# Mutating a nanobody against ParM

The target is the chromosome segregation protein ParM from Gammaproteobacteria, and the sequence used may represent a single domain.

Target sequence: MVKTRFSRNQNDALFILALLETKQFNGAVPVAKMRTMISQPRDGELDASNFRKSLHALEDKGCIELLRARDLSLAAKLTRVGRHQAAKVYRERTGKELDVPPVDDEQMTIFDNED

The site combines several helices with a neighbouring loop. The binder is a nanobody of 121 residues, numbered sequentially along its chain rather than by an antibody scheme.

Starting binder sequence: QVQLVESGGGLVQPGGSLRLSCAASGINIRFLRVGWYRQAPGKQRELVARSNAGGSTNYADSVKGRFTISRDNDKSTVYLQMNSLKPEDTAVYYCNILVLNYESLTWEDSWGQGTQVTVSS

A model of the two together, with the target as the first chain:
Amino acid sequence: MVKTRFSRNQNDALFILALLETKQFNGAVPVAKMRTMISQPRDGELDASNFRKSLHALEDKGCIELLRARDLSLAAKLTRVGRHQAAKVYRERTGKELDVPPVDDEQMTIFDNED
Amino acid sequence: QVQLVESGGGLVQPGGSLRLSCAASGINIRFLRVGWYRQAPGKQRELVARSNAGGSTNYADSVKGRFTISRDNDKSTVYLQMNSLKPEDTAVYYCNILVLNYESLTWEDSWGQGTQVTVSS
């Protein structure tokens, strides 16, 4: 059995994506914004090309989906597989469980209507 | 809520040593940038030492080789070992941690109240 290993950049990206899901942001997150947020506590700006390579590797692991935004910039969102690793990182950093299981909005509406 | 409490300051003779501690409650510092700043009377607050989230450290030129920043992530505590102290090191020393504000999604500085270090004969 081969264990999947994640770099610091990859885990930081997963954490930011998980954090935004707890704020109910449902869209893809611009990669440039992720890079800026990750760079703040570090010694200098992350290299943009190296960060993109890290995200492509994360996509190859099936953890994120990379998308072109309307302005043709690159953006990312978690997959179901990626949410598993993101929950581990979220727990490690915050001490809380990532409790955002997929919920069909139509089913939530059905419950609200029945009430 | 993050609270930072510095300790270990005091009066020391030139050439002496002190170890400052900063207890950080309510926060996991393992993945955060932590540091020490100082402010002498009439001067702006200046960086003394920083331990970055990526593992690198930065020191002000005036303290290199004499001061060492360290941290104990399990205890959420940041340290500054100060050796070969000089009168010019006299200042209030502040613990600093860069924290992510989950409401605004921005990195913000969190500061302690400070601890006085006085180097005098």
């Amino acid at each position: 059995m081969v264990k999947t290993r994640f770099s610091r950049n990859q885990n930081d990206a997963l954490f930011i994506l998980a954090l935004l899901e707890t704020k109910q942001f449902n869209g893809a997150v611009p990669v440039a914004k992720m890079r800026t947020m990750i760079s703040q506590p570090r010694d200098g700006e992350l290299d943009a090309s190296n960060f993109r390579k890290s995200l492509h590797a994360l996509e190859d692991k099936g953890c994120i989906e990379l998308l072109r935004a309307r302005d043709l910039s690159l953006a990312a969102k978690l997959t179901r597989v990626g949410r598993h690793q993101a929950a581990k990182v979220y727990r490690e950093r915050t001490g809380k469980e990532l409790d955002v299981p997929p919920v069909d909005d139509e089913q939530m509406t059905i419950f609200d209507n029945e009430d | 809520q993050v609270q930072l409490v510095e300790s270990g300051g005091g009066l020391v003779q030139p050439g002496g040593s002190l170890r400052l501690s900063c207890a950080a409650s309510g926060i996991n510092i393992r993945f955060l940038r932590v540091g020490w700043y100082r402010q002498a009377p009439g001067k702006q607050r200046e960086l003394v030492a920083r331990s970055n989230a990526g593992g690198s450290t930065n020191y002000a030129d005036s303290v290199k080789g004499r001061f060492t920043i360290s941290r104990d992530n399990d205890k959420s505590t940041v340290y500054l070992q100060m050796n070969s102290l000089k009168p010019e090191d006299t200042a209030v020393y502040y613990c600093n941690i860069l924290v992510l504000n989950y409401e605004s999604l921005t990195w913000e500085d969190s500061w302690g109240q400070g601890t006085q270090v006085t180097v005098s004969s």

At the outset, the binder's CDR1 lies against target Glu92 and Arg93 and also reaches Gln40 and Pro41. CDR2 meets target Arg8 and the loop from Pro41 to Asp43, while CDR3 covers target Leu19, Met37, Gln40 and Pro41.

All structures and binding effects described here are computed, not measured. Each trial is compared with the working design, the best one up to that point. Mutations always refer to the binder.

## Trial 1: R33I + S56H

With R33I + S56H, predicted binding is much weaker. In the starting design, CDR1 Arg33 hydrogen-bonds to the backbone of target Gln40 and rests against Pro41, while CDR2 Ser56 only grazes target Asp43. The variant cannot be placed reliably. Isoleucine has no side-chain hydrogen-bond donor, a plausible liability, although His56 may also contribute.

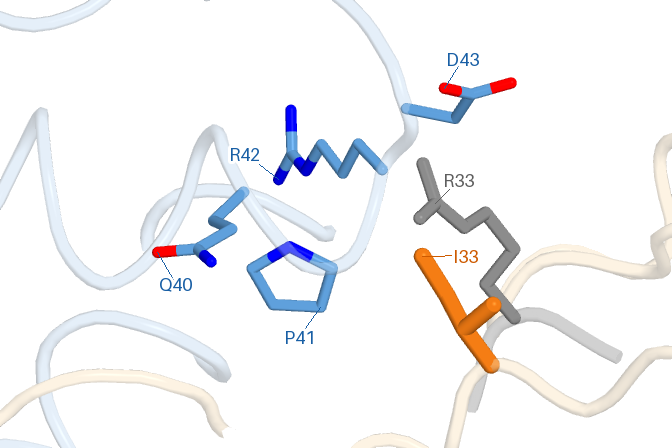
R33I beside target Gln40, Pro41, Arg42 and Asp43, with the old side chain gray, the new one orange and target residues blue. Throughout, dashed lines are the polar contacts of just the one model drawn; the text goes by what most predictions agree on, which may be fewer bonds.

## Trial 2: N58Y + Y102F

N58Y + Y102F is predicted to be neutral and is not adopted. CDR2 position 58 gives up its hydrogen bond to target Asp43. In CDR3, Phe102 keeps the contact with target Leu19, adds Phe15 and Thr94, and hydrogen-bonds through its backbone to Lys23. Binder Arg50 gains a salt bridge to Asp43, while binder Arg33 loses its bond to Gln40. The gains and losses may cancel.

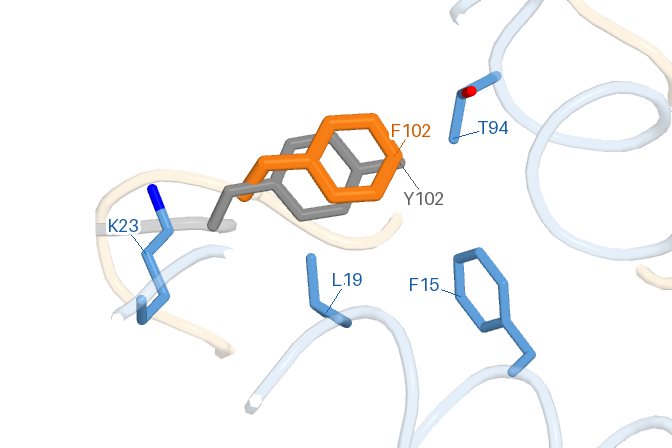
Y102F with target Phe15, Leu19, Lys23 and Thr94.

## Trial 3: Y102E + E103D

The CDR3 pair Y102E + E103D ranks better and becomes the working design. Glu102 still lies against target Leu19, so that contact needs no ring. Glu103 had no persistent partner, whereas the shorter Asp103 forms a salt bridge with target Lys23. Binder Arg30 also pairs with target Glu92. Improved charge pairing is a likely explanation, though neither mutation is tested alone.

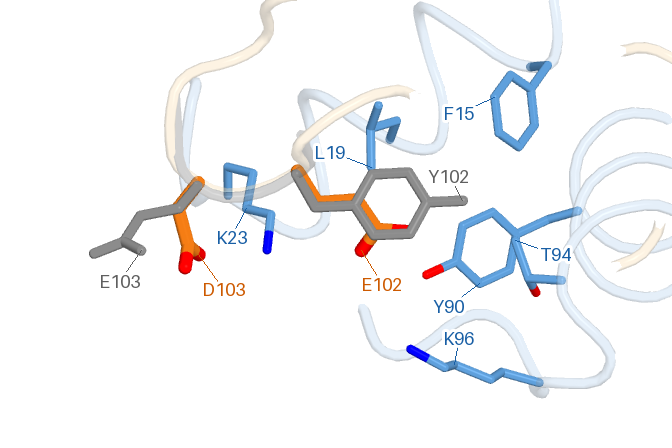
Y102E + E103D with target Phe15, Leu19, Lys23, Tyr90, Thr94 and Lys96.

## Trial 4: N52E + W107Y

The predicted effect of N52E + W107Y is strongly negative. CDR2 Asn52 normally sits against target Arg42 and Asp43, and CDR3 Trp107 hydrogen-bonds to the target Met37 backbone while covering Gln40 and Pro41. No dependable arrangement emerges for the variant. Glutamate could be repelled by Asp43, and tyrosine offers a smaller ring surface than tryptophan.

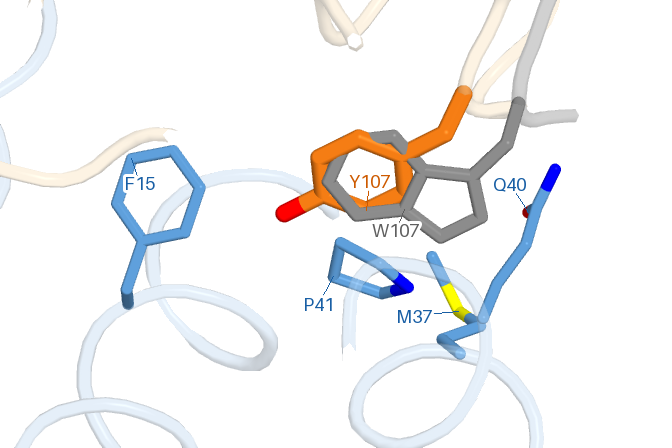
W107Y with target Phe15, Met37, Gln40 and Pro41.

## Trial 5: N58Y + L100K + D103S

N58Y + L100K + D103S ranks far worse, and its position on the target is uncertain. Binder Asn58 is by now only marginally in contact with target Asp43, so the CDR3 changes are the likelier causes. Lysine puts a charge where Leu100 meets the nonpolar target residues Phe15 and Leu19, and serine cannot form the salt bridge from Asp103 to target Lys23.

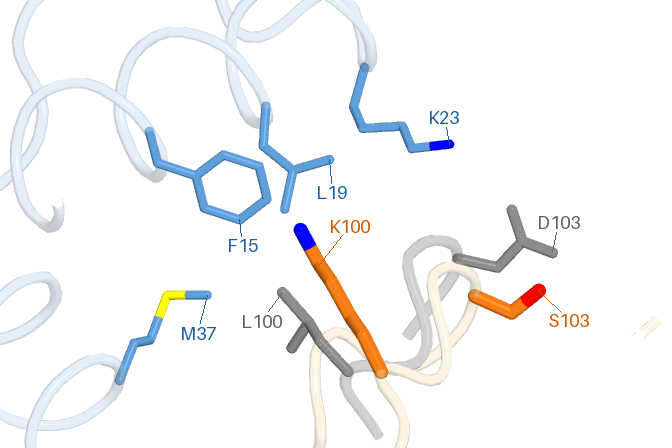
L100K + D103S, with the variant laid onto the earlier design's pose, near target Phe15, Leu19, Lys23 and Met37.

## Trial 6: S56N + L98P

S56N + L98P is predicted to be highly deleterious. In the working design, binder Ser56 hydrogen-bonds to target Asp43, and CDR3 Leu98 leans on target Pro41. The variant yields no trustworthy complex. Proline shortens the nonpolar side chain and constrains the backbone, which could distort CDR3, but its effect cannot be separated from that of Asn56.

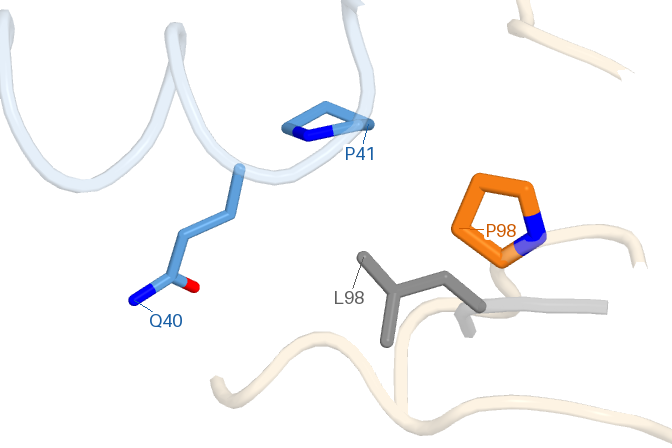
L98P beside target Gln40 and Pro41.

## Trial 7: L100M + E102Y + W107F

Predicted binding is far weaker for L100M + E102Y + W107F. The mutations alter CDR3 residues that contact target Phe15 and Leu19 (Leu100), Leu19 (Glu102), and Met37, Gln40 and Pro41 (Trp107). The new contacts cannot be established. Tyr102 undoes part of trial 3, methionine is more flexible than leucine, and phenylalanine lacks tryptophan's ring NH, so the costs may accumulate.

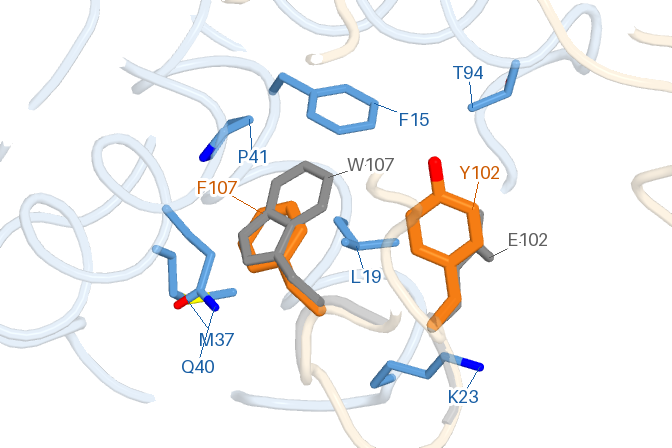
E102Y + W107F with target Phe15, Leu19, Lys23, Met37, Gln40, Pro41 and Thr94.

## Trial 8: N28I + W107F

N28I + W107F ranks worse. CDR1 Ile28 trades a hydrogen bond to the target Glu92 backbone for contact with Arg93 and Thr94, and binder Arg30 loses its salt bridge to Glu92. Phe107 still covers target Gln40 and Pro41 and makes a backbone hydrogen bond to Gln40, but the bond to Met37 disappears. The added nonpolar contact apparently does not repay the polar losses.

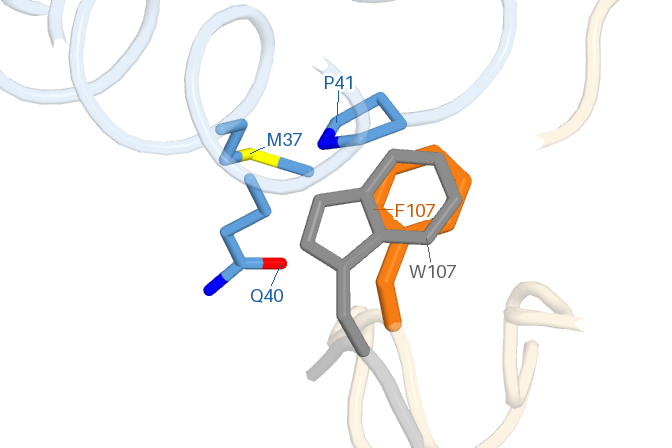
W107F with target Met37, Gln40 and Pro41.

## Trial 9: F31E + A53W + L100W

For F31E + A53W + L100W, the predicted effect is sharply negative, and the binding geometry is unresolved. CDR1 Phe31 had lain against target Glu92 and Arg93, and CDR3 Leu100 against Phe15 and Leu19. CDR2 Ala53 had nestled against target Pro41, with its backbone hydrogen-bonded to both Pro41 and Arg8. Such a close approach probably leaves little room for tryptophan, though any of the mutations could be responsible.

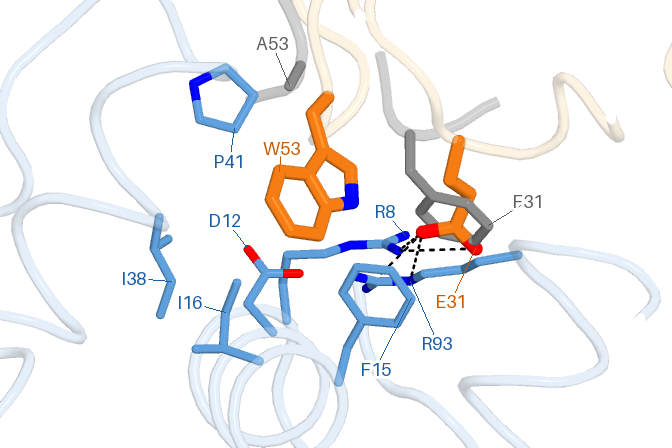
A53W + F31E with target Arg8, Asp12, Phe15, Ile16, Ile38, Pro41 and Arg93.

## Trial 10: F31H + G54R

F31H + G54R is predicted to be deleterious. His31 keeps contact with target Arg93 and hydrogen-bonds to Arg8, but leaves Glu92, as does binder Arg30. CDR2 Arg54 lies along target Arg42, which glycine only brushed. Binder Arg33 and Arg50 gain salt bridges to target Asp43, and binder Asn52 bonds to the Arg42 backbone. These gains may be outweighed by the Glu92 losses or by placing a positive charge near target arginines.

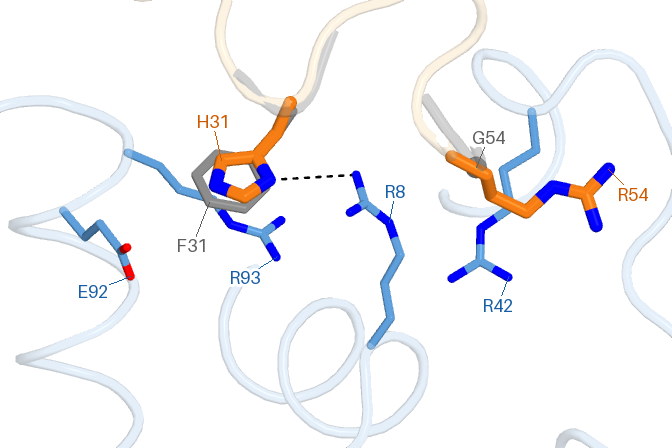
F31H + G54R with target Arg8, Arg42, Glu92 and Arg93.

## Trial 11: N28S + F31Y + S56K

Predicted binding is stronger with N28S + F31Y + S56K, and all three are carried forward. Ser28 loses the hydrogen bond to the target Glu92 backbone and only skims Arg93. Tyr31 lies against target Arg8 and Arg93. Lys56 exchanges serine's hydrogen bond to target Asp43 for a salt bridge to Glu45, while Asp43 gains salt bridges from binder Arg33 and Arg50 and a hydrogen bond from Asn52. A better charge match with this acidic stretch plausibly contributes.

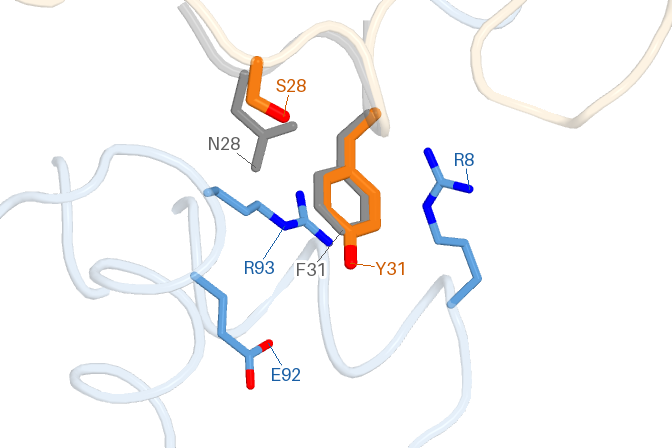
F31Y + N28S with target Arg8, Glu92 and Arg93.

## Trial 12: L98S + E102W

L98S + E102W ranks much worse, with no reliable placement on the target. In the current working design, binder Glu102 touches target Leu19, hydrogen-bonds to Tyr90 and forms a salt bridge with Lys96. Tryptophan cannot supply that charge, and serine removes the nonpolar bulk that binder Leu98 sets against target Pro41. Either loss could undermine CDR3.

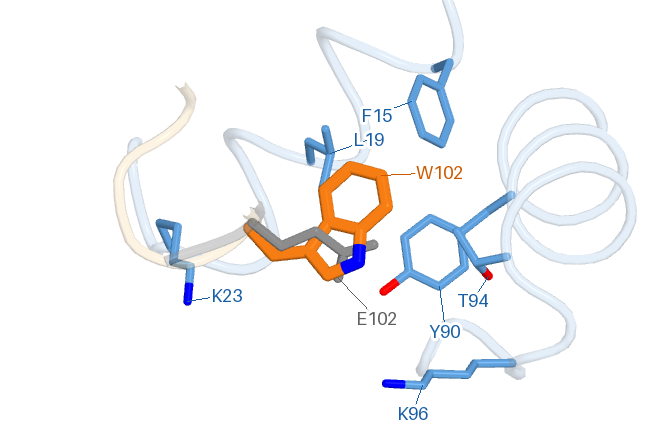
E102W with target Phe15, Leu19, Lys23, Tyr90, Thr94 and Lys96.

## Trial 13: S28A + L100T

The predicted effect of S28A + L100T is negative. Ala28, like the serine it replaces, makes only glancing contact. Thr100 keeps target Phe15 but no longer reaches Leu19. Elsewhere, binder Leu105 meets target Leu20, Trp107 settles against Met37, and Asn52 bonds to the Arg42 backbone. The shorter, more polar threonine is the likelier source of the decline.

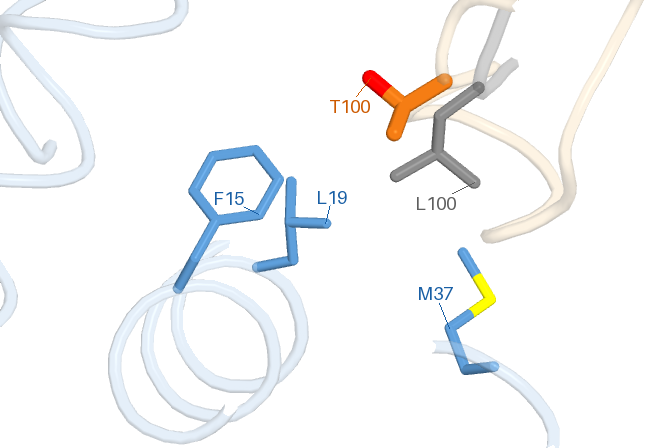
L100T with target Phe15, Leu19 and Met37.

## Trial 14: S28N + G54L

S28N + G54L is predicted to be beneficial and gives the new working design. Asn28 restores the original hydrogen bond to the target Glu92 backbone. Where Gly54 scarcely reached target Arg42, Leu54 rests against both Arg8 and Arg42. Arginine has a nonpolar stem, which leucine can cover without adding a like charge. Both mutations may contribute.

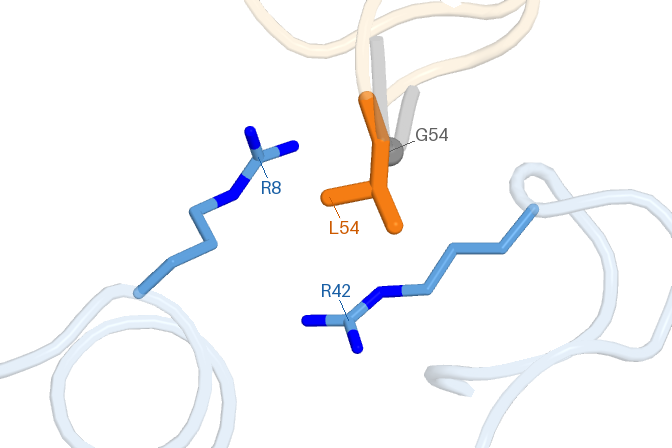
G54L with target Arg8 and Arg42.

## Trial 15: A53S + L54D + K56S

With A53S + L54D + K56S, all in CDR2, predicted binding is markedly weaker. Ser53 preserves alanine's contacts and adds a hydrogen bond to the target Pro41 backbone. Asp54 retains target Arg42 but loses Arg8, and Ser56 gives up the salt bridge to Glu45. Binder Arg33, Arg50 and Asn52 also lose their polar bonds to target Asp43. A more negative CDR2 probably suits this acidic stretch poorly.

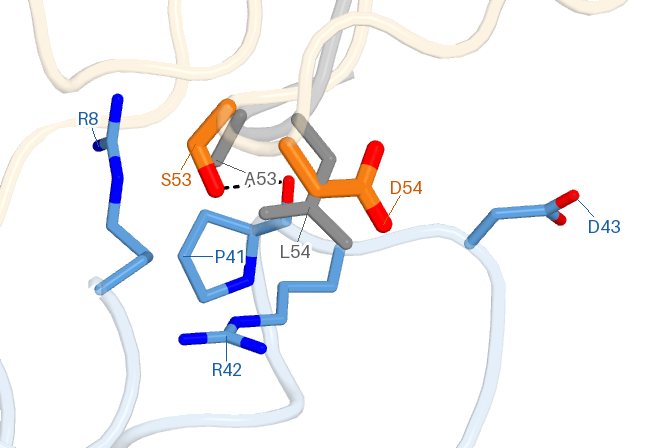
A53S + L54D with target Arg8, Pro41, Arg42 and Asp43.

## Trial 16: R33Y + A53F

R33Y + A53F ranks far below the working design, and no convincing complex is obtained. Tyrosine cannot replace the salt bridge from binder Arg33 to target Asp43. Phenylalanine adds a large ring where the backbone of binder Ala53 approaches target Arg8 and Pro41. Crowding at position 53 would fit trial 9 as well, but remains an inference.

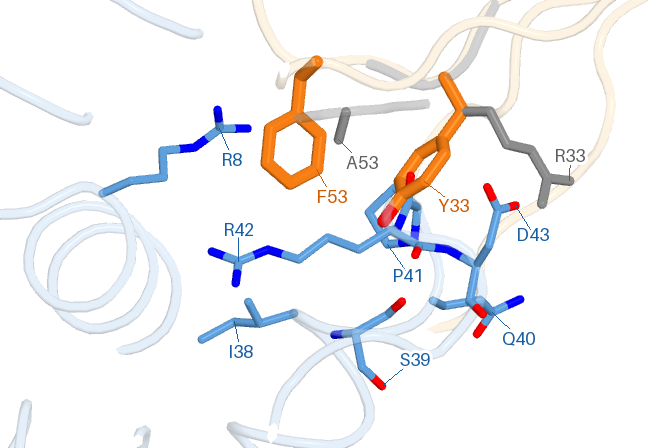
A53F + R33Y, with the variant laid onto the earlier design's pose, near target Arg8 and residues Ile38 through Asp43.

## Trial 17: Y31G + R33I + L54I

Y31G + R33I + L54I has a strongly negative predicted effect, leaving the binder's orientation in doubt. Binder Tyr31 now touches target Arg8, Glu92 and Arg93 and hydrogen-bonds to Glu92, and glycine removes that whole side chain. Ile33 cannot pair with target Asp43. Ile54 is a milder change against target Arg8 and Arg42, and its own effect is unknown.

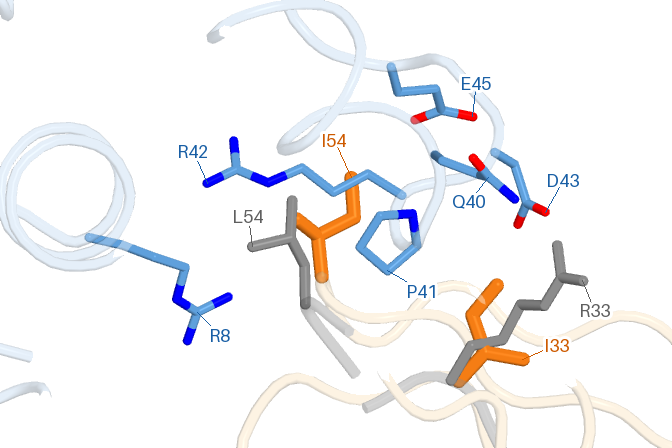
L54I + R33I with target Arg8, Gln40, Pro41, Arg42, Asp43 and Glu45.

## Trial 18: Y31S + L54S + W107Y

Y31S + L54S + W107Y is predicted to be very deleterious. Ser31 replaces tyrosine's broad contact with a hydrogen bond to target Arg93, and Ser54 hardly reaches Arg8 or Arg42. Tyr107 reproduces tryptophan's hydrogen bond to the target Met37 backbone and its contact with Gln40 and Pro41. This points toward the surface lost at positions 31 and 54, without clearing Tyr107.

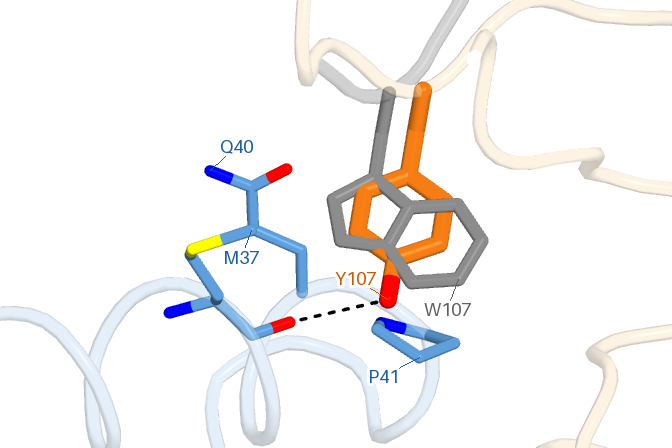
W107Y with target Met37, Gln40 and Pro41.

## Trial 19: Y31N + L100F

Y31N + L100F ranks far worse. Asn31 hydrogen-bonds to target Arg8 and still touches Arg93, but loses Glu92. Phe100 keeps target Leu19 and exchanges Phe15 for Met37. As with histidine and serine, a new hydrogen bond at position 31 seems a poor substitute for a six-membered ring, although the shifted contact at position 100 may also matter.

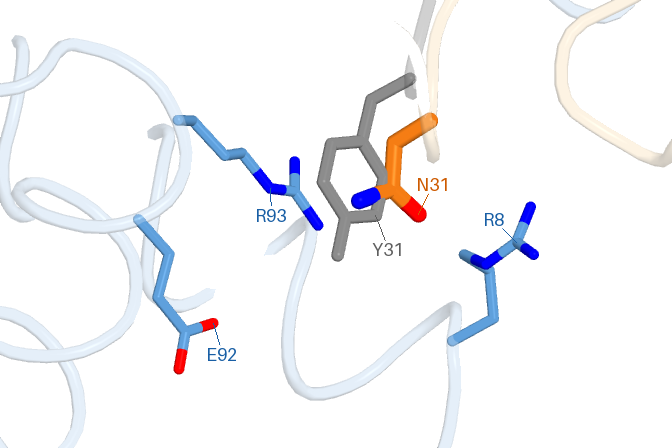
Y31N with target Arg8, Glu92 and Arg93.

## The final design

The best design overall is that of trial 14. It carries F31Y + G54L + S56K + Y102E + E103D relative to the start, ranks far better than the starting design, and has a confidently predicted interface.

Final binder sequence: QVQLVESGGGLVQPGGSLRLSCAASGINIRYLRVGWYRQAPGKQRELVARSNALGKTNYADSVKGRFTISRDNDKSTVYLQMNSLKPEDTAVYYCNILVLNEDSLTWEDSWGQGTQVTVSS

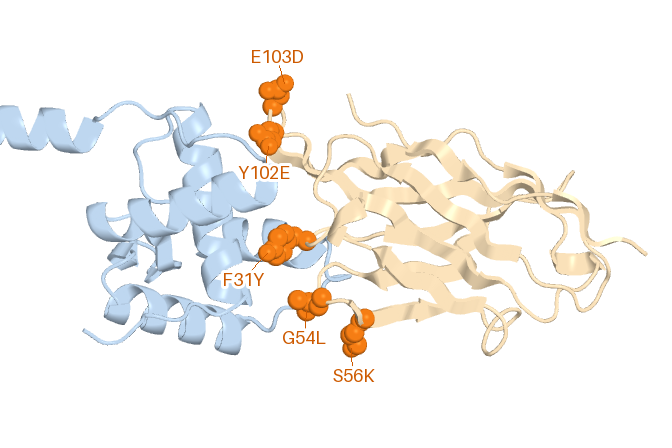
The whole final complex, with the target pale blue, the binder pale orange and side chains that differ from the start as orange spheres.

## What the target wants from a binder

The predictions favor nonpolar contact supported by matched charges. Every trial combines mutations, so the preferences at individual positions are inferred.

In CDR1, they favor Asn28 bonding to the target Glu92 backbone and a large aromatic residue, here tyrosine, at position 31 against target Arg8, Glu92 and Arg93. Around the target's acidic loop, the favored binder residues are Arg33, Arg50 and Asn52 facing Asp43, and Lys56 reaching Glu45. A small residue at position 53 lets the binder backbone approach target Arg8 and Pro41, while Leu54 covers Arg8 and Arg42.

In CDR3, the predictions favor Leu98 against target Pro41, Leu100 against Phe15 and Leu19, and Trp107 along Met37, Gln40 and Pro41. Binder Leu105, never mutated, also covers Leu19. Acidic residues suit positions 102 and 103, opposite target Lys96 and Lys23.

The changes to avoid are those found in poorly ranked designs: bulky rings at position 53, acids at 52 or 54, loss of Arg33, small or ringless residues at 31, and replacement of Leu98, Leu100 or Trp107.